A tyrosine sits almost at the end of the target chain, just past a loop rich in acidic side chains. The target is a flavin reductase like domain-containing protein from Rubrobacteraceae, possibly a single domain of it, and the binder is a 75-residue minibinder. Every structure and binding outcome here is predicted rather than measured.

Target: MEEQTRSEILKTIPYGFYITGVVGSDGEANGFTTCWVSQVSFEPQQVVIAVRKDQHTHDLIEQGGVFSLNFLDTDQEDLARKFTQPLQPENGTLAGSPYSTGETGAPLFDEAFANLECQVVGKLEAGDHTVFLGEVAAANLGRPADILTDLDTPMEYGG

Starting binder: FHLLNKILRSKALIARLEIRLALAKANGASDEEIAKIERHLKKSKEMLEFFKRQYAKVQNGDNEDSPEVIHFGPQ

This is the structural model for those sequences.
């Protein structure tokens, strides 16, 4: 009963949907859907993301020391679902999703309405996740859009 | 509890989108911009009904993790 109450309250925290792009030390590009994201500093501009420790993409972030955040709009629930599964990289695409690279080498997904490129500058263990602290190195705004949020989809992460 | 919160937030979103749509039409926005607001409004109304259905299931003692809820984790 008390654990149910904690879970219900945690599920109330609003969140948006992103694809985190990653690249390992061997150049393997990959990506995964992320919603536990927050800005944590104005100067320098820094964000945190929380990533499950038992995921291949976690290892890639640790190897490469960079990540991208790729912002999904309210029409892109299907894209958010696609990146919840392990994906095999192909030349210039991830399961049919085209990407480019910028200053960090992390994939910047063409379909996102905005991208941030981050350099990992710290991390914190958070139980079954690692919190990565990223300093924003570059930003790209592709088009105006409303971000996909927990109100726009039956997809849920929390509790 | 969280479902009541989502119902309230969803109703507020719908109200804001209806205002945005009316202003976009009055200001001569492009057909594509108008269509995008209309899609979001339609989805928001569908999601409001989804949250209401999930809430009704919880009130009746049903499992709140019904097949309609999609759980995922980051990769």
């Amino acid at each position: 009963m008390e654990e149910q109450t904690r879970s219900e309250i945690l599920k109330t925290i609003p969140y948006g949907f992103y694809i985190t792009g990653v690249v390992g030390s061997d150049g393997e590009a990959n990506g995964f859907t992320t919603c536990w994201v927050s800005q944590v500093s104005f100067e320098p501009q820094q964000v945190v993301i929380a990533v499950r420790k038992d995921q291949h993409t976690h290892d890639l972030i640790e190897q490469g020391g960079v990540f991208s955040l790729n912002f999904l709009d309210t029409d892109q629930e299907d894209l958010a679902r696609k990146f919840t599964q392990p994906l095999q990289p192909e030349n210039g695409t991830l399961a049919g999703s085209p990407y480019s690279t910028g200053e960090t080498g992390a994939p910047l997904f063409d379909e996102a309405f905005a991208n941030l490129e981050c350099q990992v500058v710290g991390k914190l263990e958070a139980g079954d996740h690692t919190v990565f602290l990223g300093e924003v190195a570059a930003a790209n705004l592709g088009r105006p859009a409303d971000i996909l949020t927990d109100l726009d989809t039956p997809m849920e992460y929390g509790g | 509890f969280h479902l009541l919160n989502k119902i309230l937030r969803s109703k507020a979103l719908i109200a804001r989108l209806e205002i945005r749509l009316a202003l976009a039409k009055a200001n001569g926005a492009s057909d594509e911009e108008i269509a995008k607001i209309e899609r979001h409004l339609k989805k928001s109304k569908e999601m409001l009904e989804f949250f209401k259905r999930q809430y009704a299931k919880v009130q009746n003692g049903d499992n709140e993790d019904s097949p309609e809820v999609i759980h995922f984790g980051p990769q």

The binder lays two helices and a tail loop against the target. Each variant makes substitutions in the best design so far, initially the starting binder, and is compared with it.

Q: Does S10M+R20K+M47Y+F51N gain or lose affinity? In binder helix 1, Ser10 grazes target Leu151 and Arg20 pairs with target Asp146. In helix 2, Met47 lies on target Asp152, Thr153 and Pro154, and Phe51 on Leu151.

A: It loses predicted affinity. Lys20 keeps the salt bridge and Tyr47 hydrogen-bonds to the target's Thr153 backbone, but Asn51 makes no lasting contact and the binder shifts. Losing hydrophobic cover over target Leu151 may contribute.

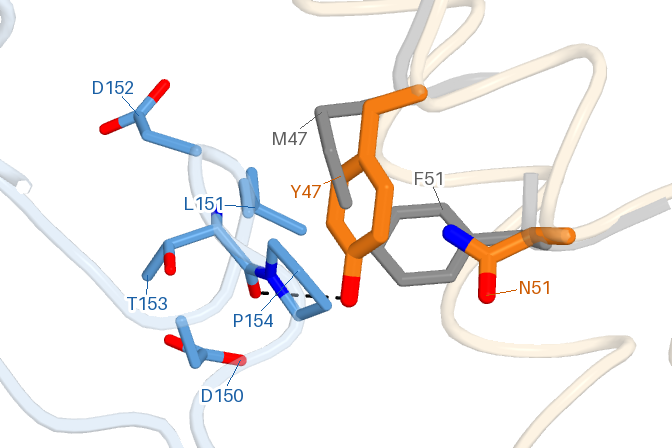
M47Y+F51N beside target Asp150 through Pro154, with old side chains gray, new ones orange and target residues blue. Throughout, dashed lines are the polar contacts of just the one model drawn; the text follows the consensus of the predictions, so the two can differ.

Q: Which way does binding move with H40K+S44Y+F51Q+I70V? Binder His40 hydrogen-bonds to target Asp152, which Ser44 brushes, and Phe51 covers target Leu151. Tail residue Ile70 rests on target Arg81, Pro154 and Met155.

A: Sharply downward, in the prediction. No reliable pose emerges, so the contacts cannot show which substitution is responsible.

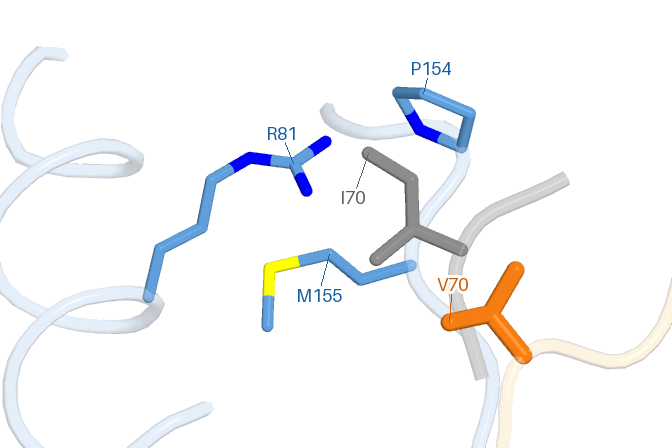
I70V with target Arg81, Pro154 and Met155.

Q: Does R9Y+E64N+F72L+G73F leave binding unchanged? Binder Arg9 pairs with target Asp150, while Glu64 and Gly73 make only glancing contacts. Phe72 fills a target pocket lined by Phe17, Thr33, Cys35, Thr84, Met155, Glu156 and Tyr157.

A: No, predicted binding goes down. Tyr9 cannot form the salt bridge, and Leu72 falls short of target Thr33 and Cys35. These losses probably outweigh Phe73's new packing on target Arg52 and Tyr157.

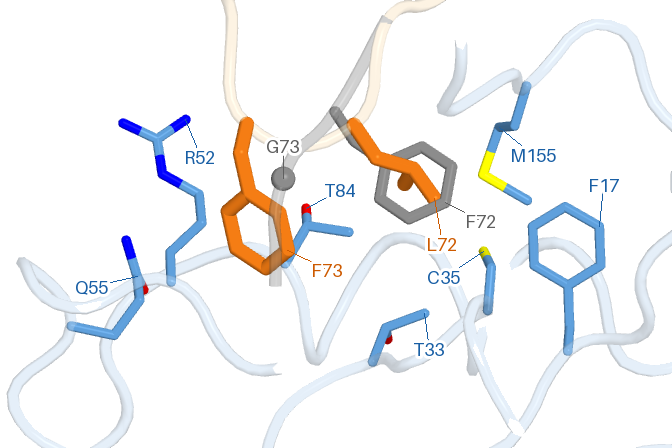
F72L+G73F among target Phe17, Thr33, Cys35, Arg52, Gln55, Thr84 and Met155.

Q: What would you anticipate from L13I? Leu13, in binder helix 1, packs against target Leu151.

A: The prediction is a decline. Ile13 only skims Leu151. Isoleucine branches closer to the backbone, which probably costs it the reach this position needs.

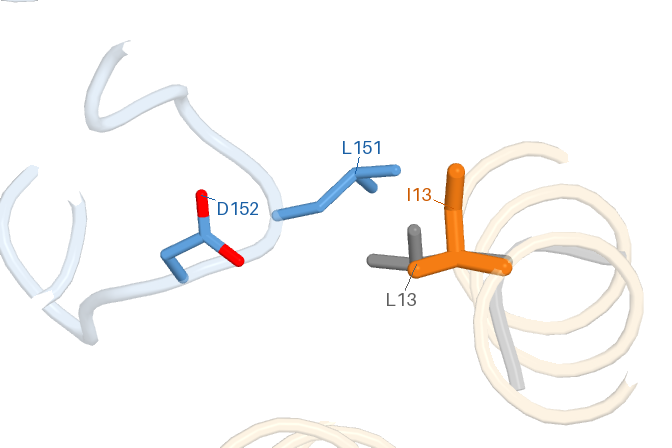
L13I near target Leu151 and Asp152.

Q: What does P74K do to the strength of the complex? Pro74, in the binder's tail, lies against target Arg52 and Tyr157.

A: Nothing notable is predicted, and the substitution is not kept. Lys74 has just a faint contact with Arg52, suggesting that the proline's packing contributes little.

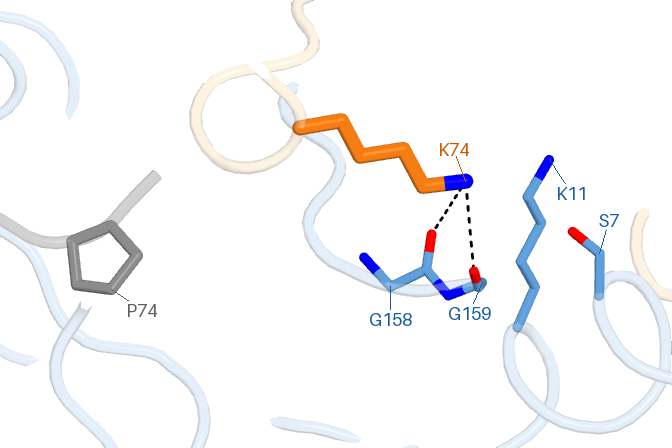
P74K, with the old binder overlaid on the new pose, and target Ser7, Lys11, Gly158 and Gly159.

Q: Is affinity gained or lost with N5F+K43R+F51D+E64S? Binder Asn5 touches target Thr12, Lys43 pairs with target Glu77, Phe51 covers target Leu151, and Glu64 grazes target Lys11.

A: The modelled affinity falls. Phe5 and Arg43 preserve their contacts, and Arg43 adds a hydrogen bond to the target's Asp152 backbone. Asp51, however, lets go of target Leu151 and brings negative charge toward an acidic loop, a plausible cause.

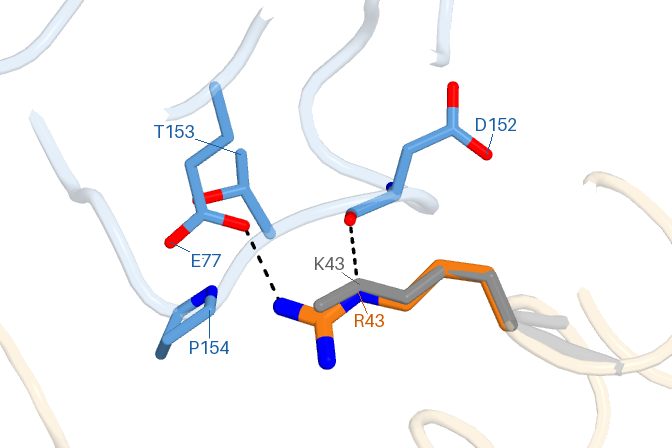
K43R with target Glu77, Asp152, Thr153 and Pro154.

Q: In which direction does K36R move binding? Lys36, in binder helix 2, pairs with target Asp73 but also sits near the positive target Arg143.

A: Predicted binding stays about flat, so Lys36 remains. Arg36 leaves both neighbors and brushes target Pro144. The lost attraction and the relieved repulsion may cancel.

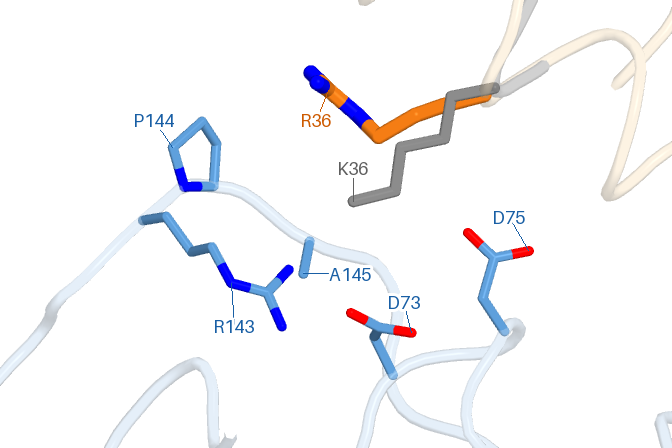
K36R near target Asp73, Asp75, Arg143, Pro144 and Ala145.

Q: Is binding unchanged by F1W+N5D+S10Y+R39K? Binder Phe1 packs on target Glu8 and hydrogen-bonds to it through the backbone. Asn5 touches target Thr12, Ser10 grazes target Leu151, and Arg39 pairs with target Asp75.

A: No, predicted binding drops steeply. The complex cannot be placed with confidence, leaving no contacts to explain why.

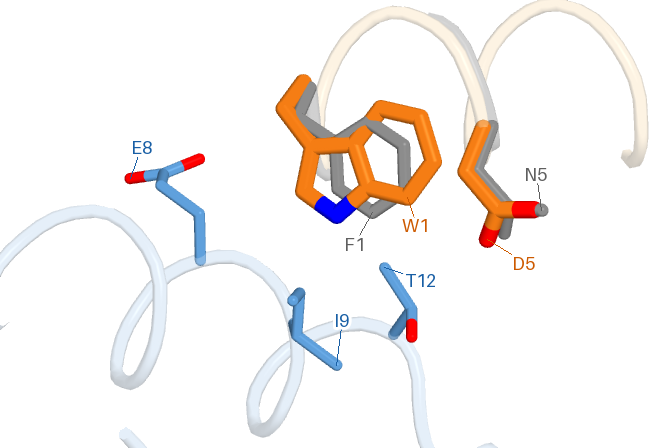
F1W+N5D beside target Glu8, Ile9 and Thr12.

Q: If you tried F1M+M47N+P74A+Q75N, what would you expect? Binder Phe1 sits on target Glu8, and Met47 on target Asp152 through Pro154. Pro74 meets target Arg52 and Tyr157, and Gln75 meets target Phe32 and Thr84 through Pro86.

A: Essentially no predicted change, and nothing is carried forward. Met1 reaches target Ile9, Asn47 hydrogen-bonds to the target's Asp152 backbone, and the tail's tip loses its packing. Binder Glu68 gains a salt bridge with target Arg81, so gains may offset losses.

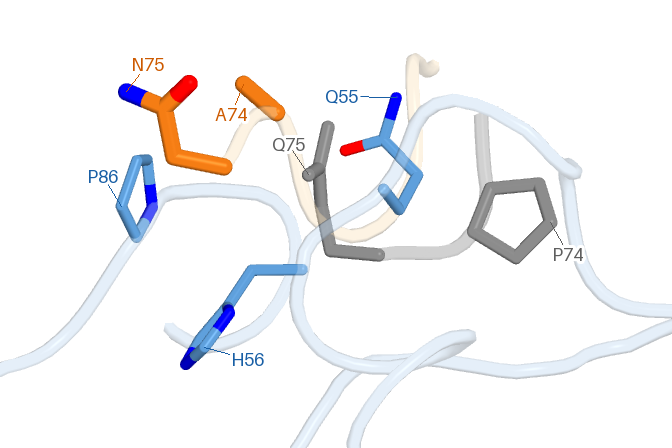
Q75N+P74A, with the old binder overlaid on the new pose, and target Gln55, His56 and Pro86.

Q: How does R20L+S44A+I70T+Q75R affect the complex? Binder Arg20 pairs with target Asp146, and Ser44 brushes target Asp152. Ile70 rests on target Arg81, Pro154 and Met155, and Gln75 on the target loop around Gln85.

A: It weakens the modelled complex. Leu20, Ala44 and Arg75 hold no stable contacts. Thr70 hydrogen-bonds to target Arg81 but no longer packs on Pro154. The missing salt bridge and reduced packing are likely contributors.

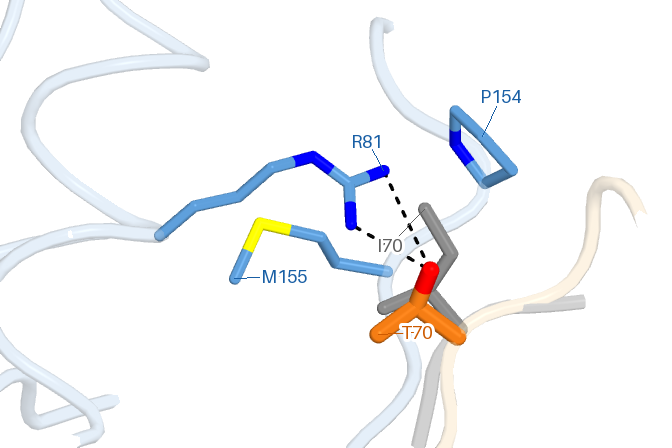
I70T with target Arg81, Pro154 and Met155.

Q: Could you tell me whether N5H gains or loses affinity? Asn5, early in binder helix 1, touches target Thr12.

A: Neither, as predicted, and Asn5 stays. His5 makes the same contact, so it appears to add nothing.

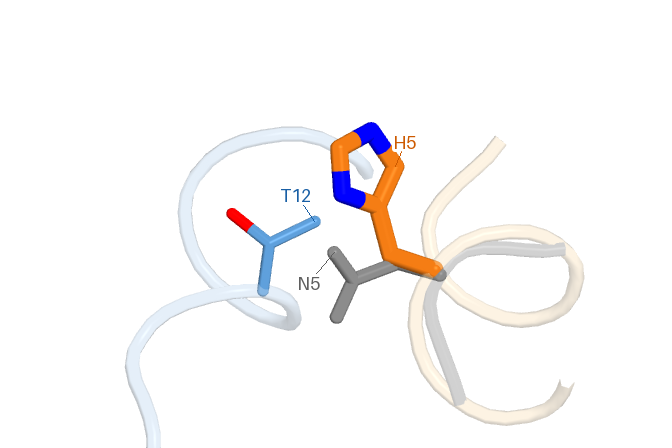
N5H beside target Thr12.

Q: Where does binding go with R39M+K43R+F51Y+F72I? Binder Arg39 and Lys43 pair with target Asp75 and Glu77, Phe51 covers target Leu151, and Phe72 fills the pocket.

A: Downward, by prediction. Arg43 keeps its salt bridge, but Met39 cannot. Tyr51 trades its packing for a hydrogen bond to the target's Asp150 backbone, and Ile72 misses target Phe17, Thr33 and Cys35. An underfilled pocket is one likely cost.

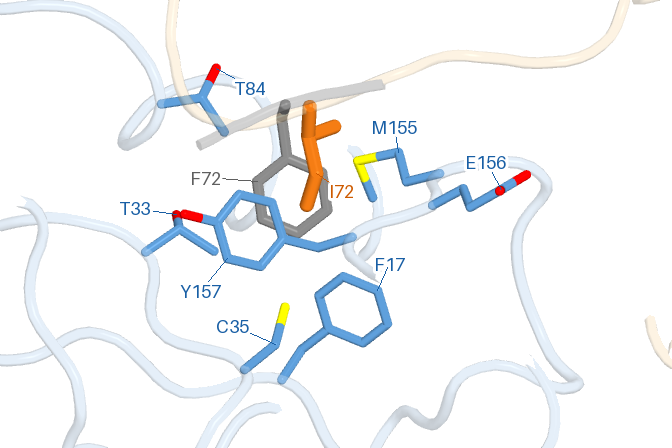
F72I among target Phe17, Thr33, Cys35, Thr84 and Met155 through Tyr157.

Q: Does H71K leave binding as it is? His71, in the binder's tail, is in slight contact with target Glu156.

A: Yes, predicted binding is about the same, and the variant is set aside. Lys71 lands near the like-charged target Lys11, apparently at little cost.

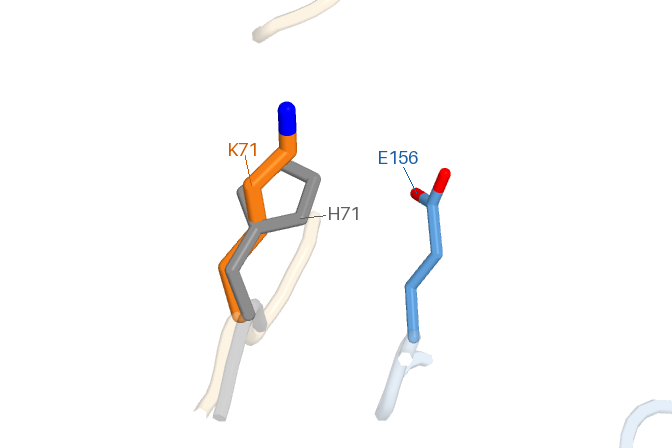
H71K beside target Glu156.

Q: What outcome would you expect from L8F+L13Q+I70Y+F72M? Binder Leu8 has no regular target contact, and Leu13 packs on target Leu151. Ile70 rests on target Arg81, Pro154 and Met155, and Phe72 fills the pocket.

A: A predicted improvement, making this the best design so far. Gln13 stays on target Leu151 and hydrogen-bonds to Asp152, while Tyr70 packs on target Arg81 and Met155 and hydrogen-bonds to Thr84. Flexible Met72 reaches the whole pocket lining except Cys35, and Phe8 stays off the target. Combining packing with hydrogen bonds may explain the gain, though no substitution is isolated.

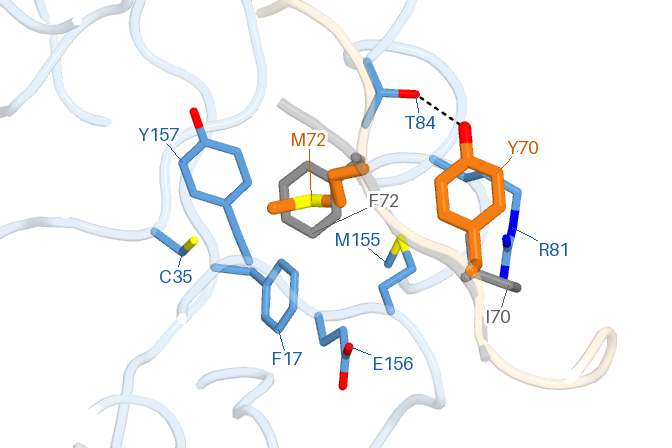
F72M+I70Y with target Phe17, Cys35, Arg81, Thr84 and Met155 through Tyr157.

Q: What does Q13L+H40R+F50L+M72F do to the complex? Binder Gln13 and His40 both hydrogen-bond to target Asp152, Phe50 packs on target Pro154, and Met72 occupies the pocket.

A: It is predicted to weaken it. Arg40 forms salt bridges with target Asp146 and Asp152, and Phe72 reaches target Cys35. But Leu13 gives up the hydrogen bond and Leu50 scarcely meets target Pro154, losses that may count for more.

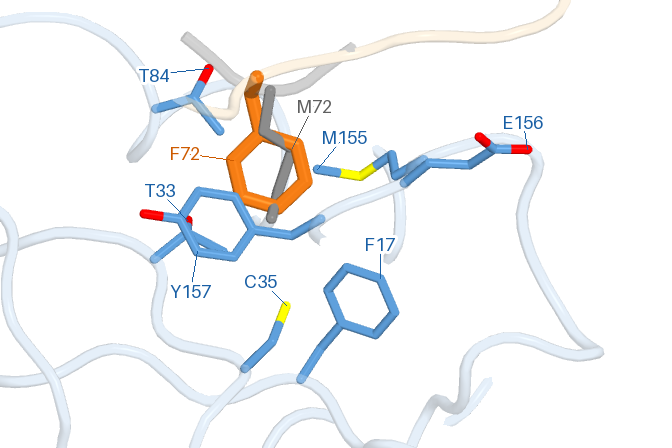
M72F among target Phe17, Thr33, Cys35, Thr84 and Met155 through Tyr157.

Q: Does L3W+V69L+H71K+M72F lose or gain affinity? Binder Leu3 grazes target Glu8. Val69 and His71 lie on target Glu156, with His71 also hydrogen-bonding to it, and Met72 occupies the pocket.

A: It gains predicted affinity and becomes the best design so far. Leu69 and Lys71 pack on target Glu156, which Trp3 brushes. Phe72 reaches target Cys35, and its backbone hydrogen-bonds to target Arg52. A fuller pocket may help, but M72F also appears in the preceding, weaker variant, so its company evidently matters.

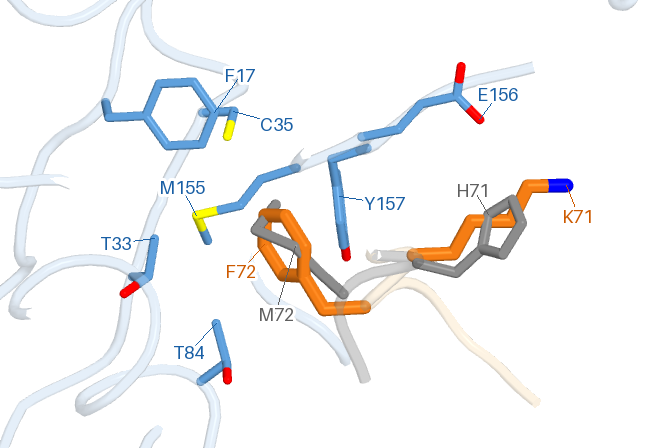
M72F+H71K with target Phe17, Thr33, Cys35, Thr84 and Met155 through Tyr157.

Q: Which way does binding move with F1M? Binder Phe1 now packs on target Glu8 and Thr12, and its backbone hydrogen-bonds to Glu8.

A: Upward, in the prediction, and Met1 is kept. It preserves the hydrogen bond and packs on target Ile9 instead, perhaps a better match for a flexible nonpolar chain. In the earlier, neutral variant containing F1M, the other substitutions may have masked this benefit.

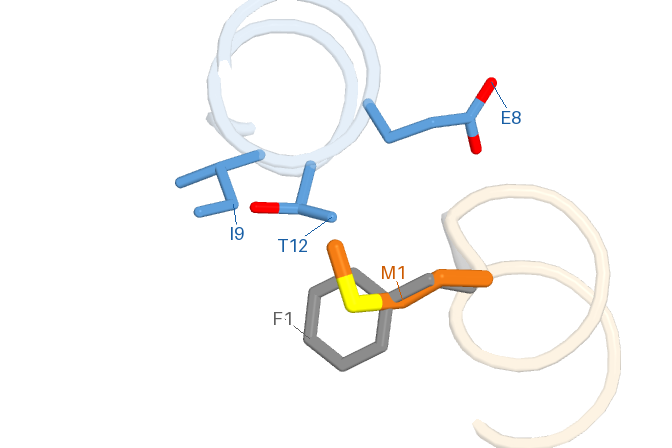
F1M beside target Glu8, Ile9 and Thr12.

That variant is the best overall. It carries F1M+L3W+L8F+L13Q+V69L+I70Y+H71K and is predicted to bind far better than the starting binder, with a confidently modelled interface.

Final binder: MHWLNKIFRSKAQIARLEIRLALAKANGASDEEIAKIERHLKKSKEMLEFFKRQYAKVQNGDNEDSPELYKFGPQ

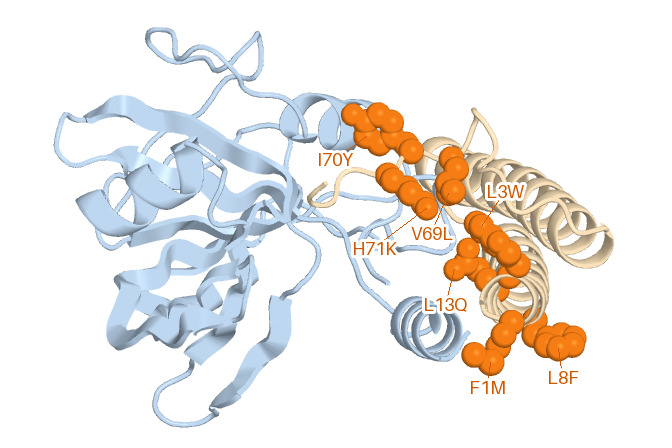
The whole final complex, with the target pale blue, the binder pale orange and side chains that differ from the start as orange spheres.

The predictions favor a tail whose backbone pairs with target Pro154 and Glu156. On that tail they favor tyrosine at binder position 70, packing on target Arg81 and hydrogen-bonding to Thr84, and phenylalanine or methionine at 72, reaching into the pocket by target Phe17 and Tyr157. The tail's tip seems more forgiving.

Along the helices, they favor phenylalanines at binder positions 50 and 51 over target Pro154 and Leu151, and glutamine at 13, which touches both Leu151 and Asp152. Positive side chains at binder positions 6, 9, 20, 39 and 43 meet target Asp150, Asp146, Asp75 and Glu77, and methionine at position 1 suits target Ile9.

They argue against isoleucine at binder position 13. More tentatively, because these substitutions only come in combinations, they disfavor polar replacements at 51, smaller side chains at 70, leucine or isoleucine at 72, and removing the charge at 9, 20 or 39.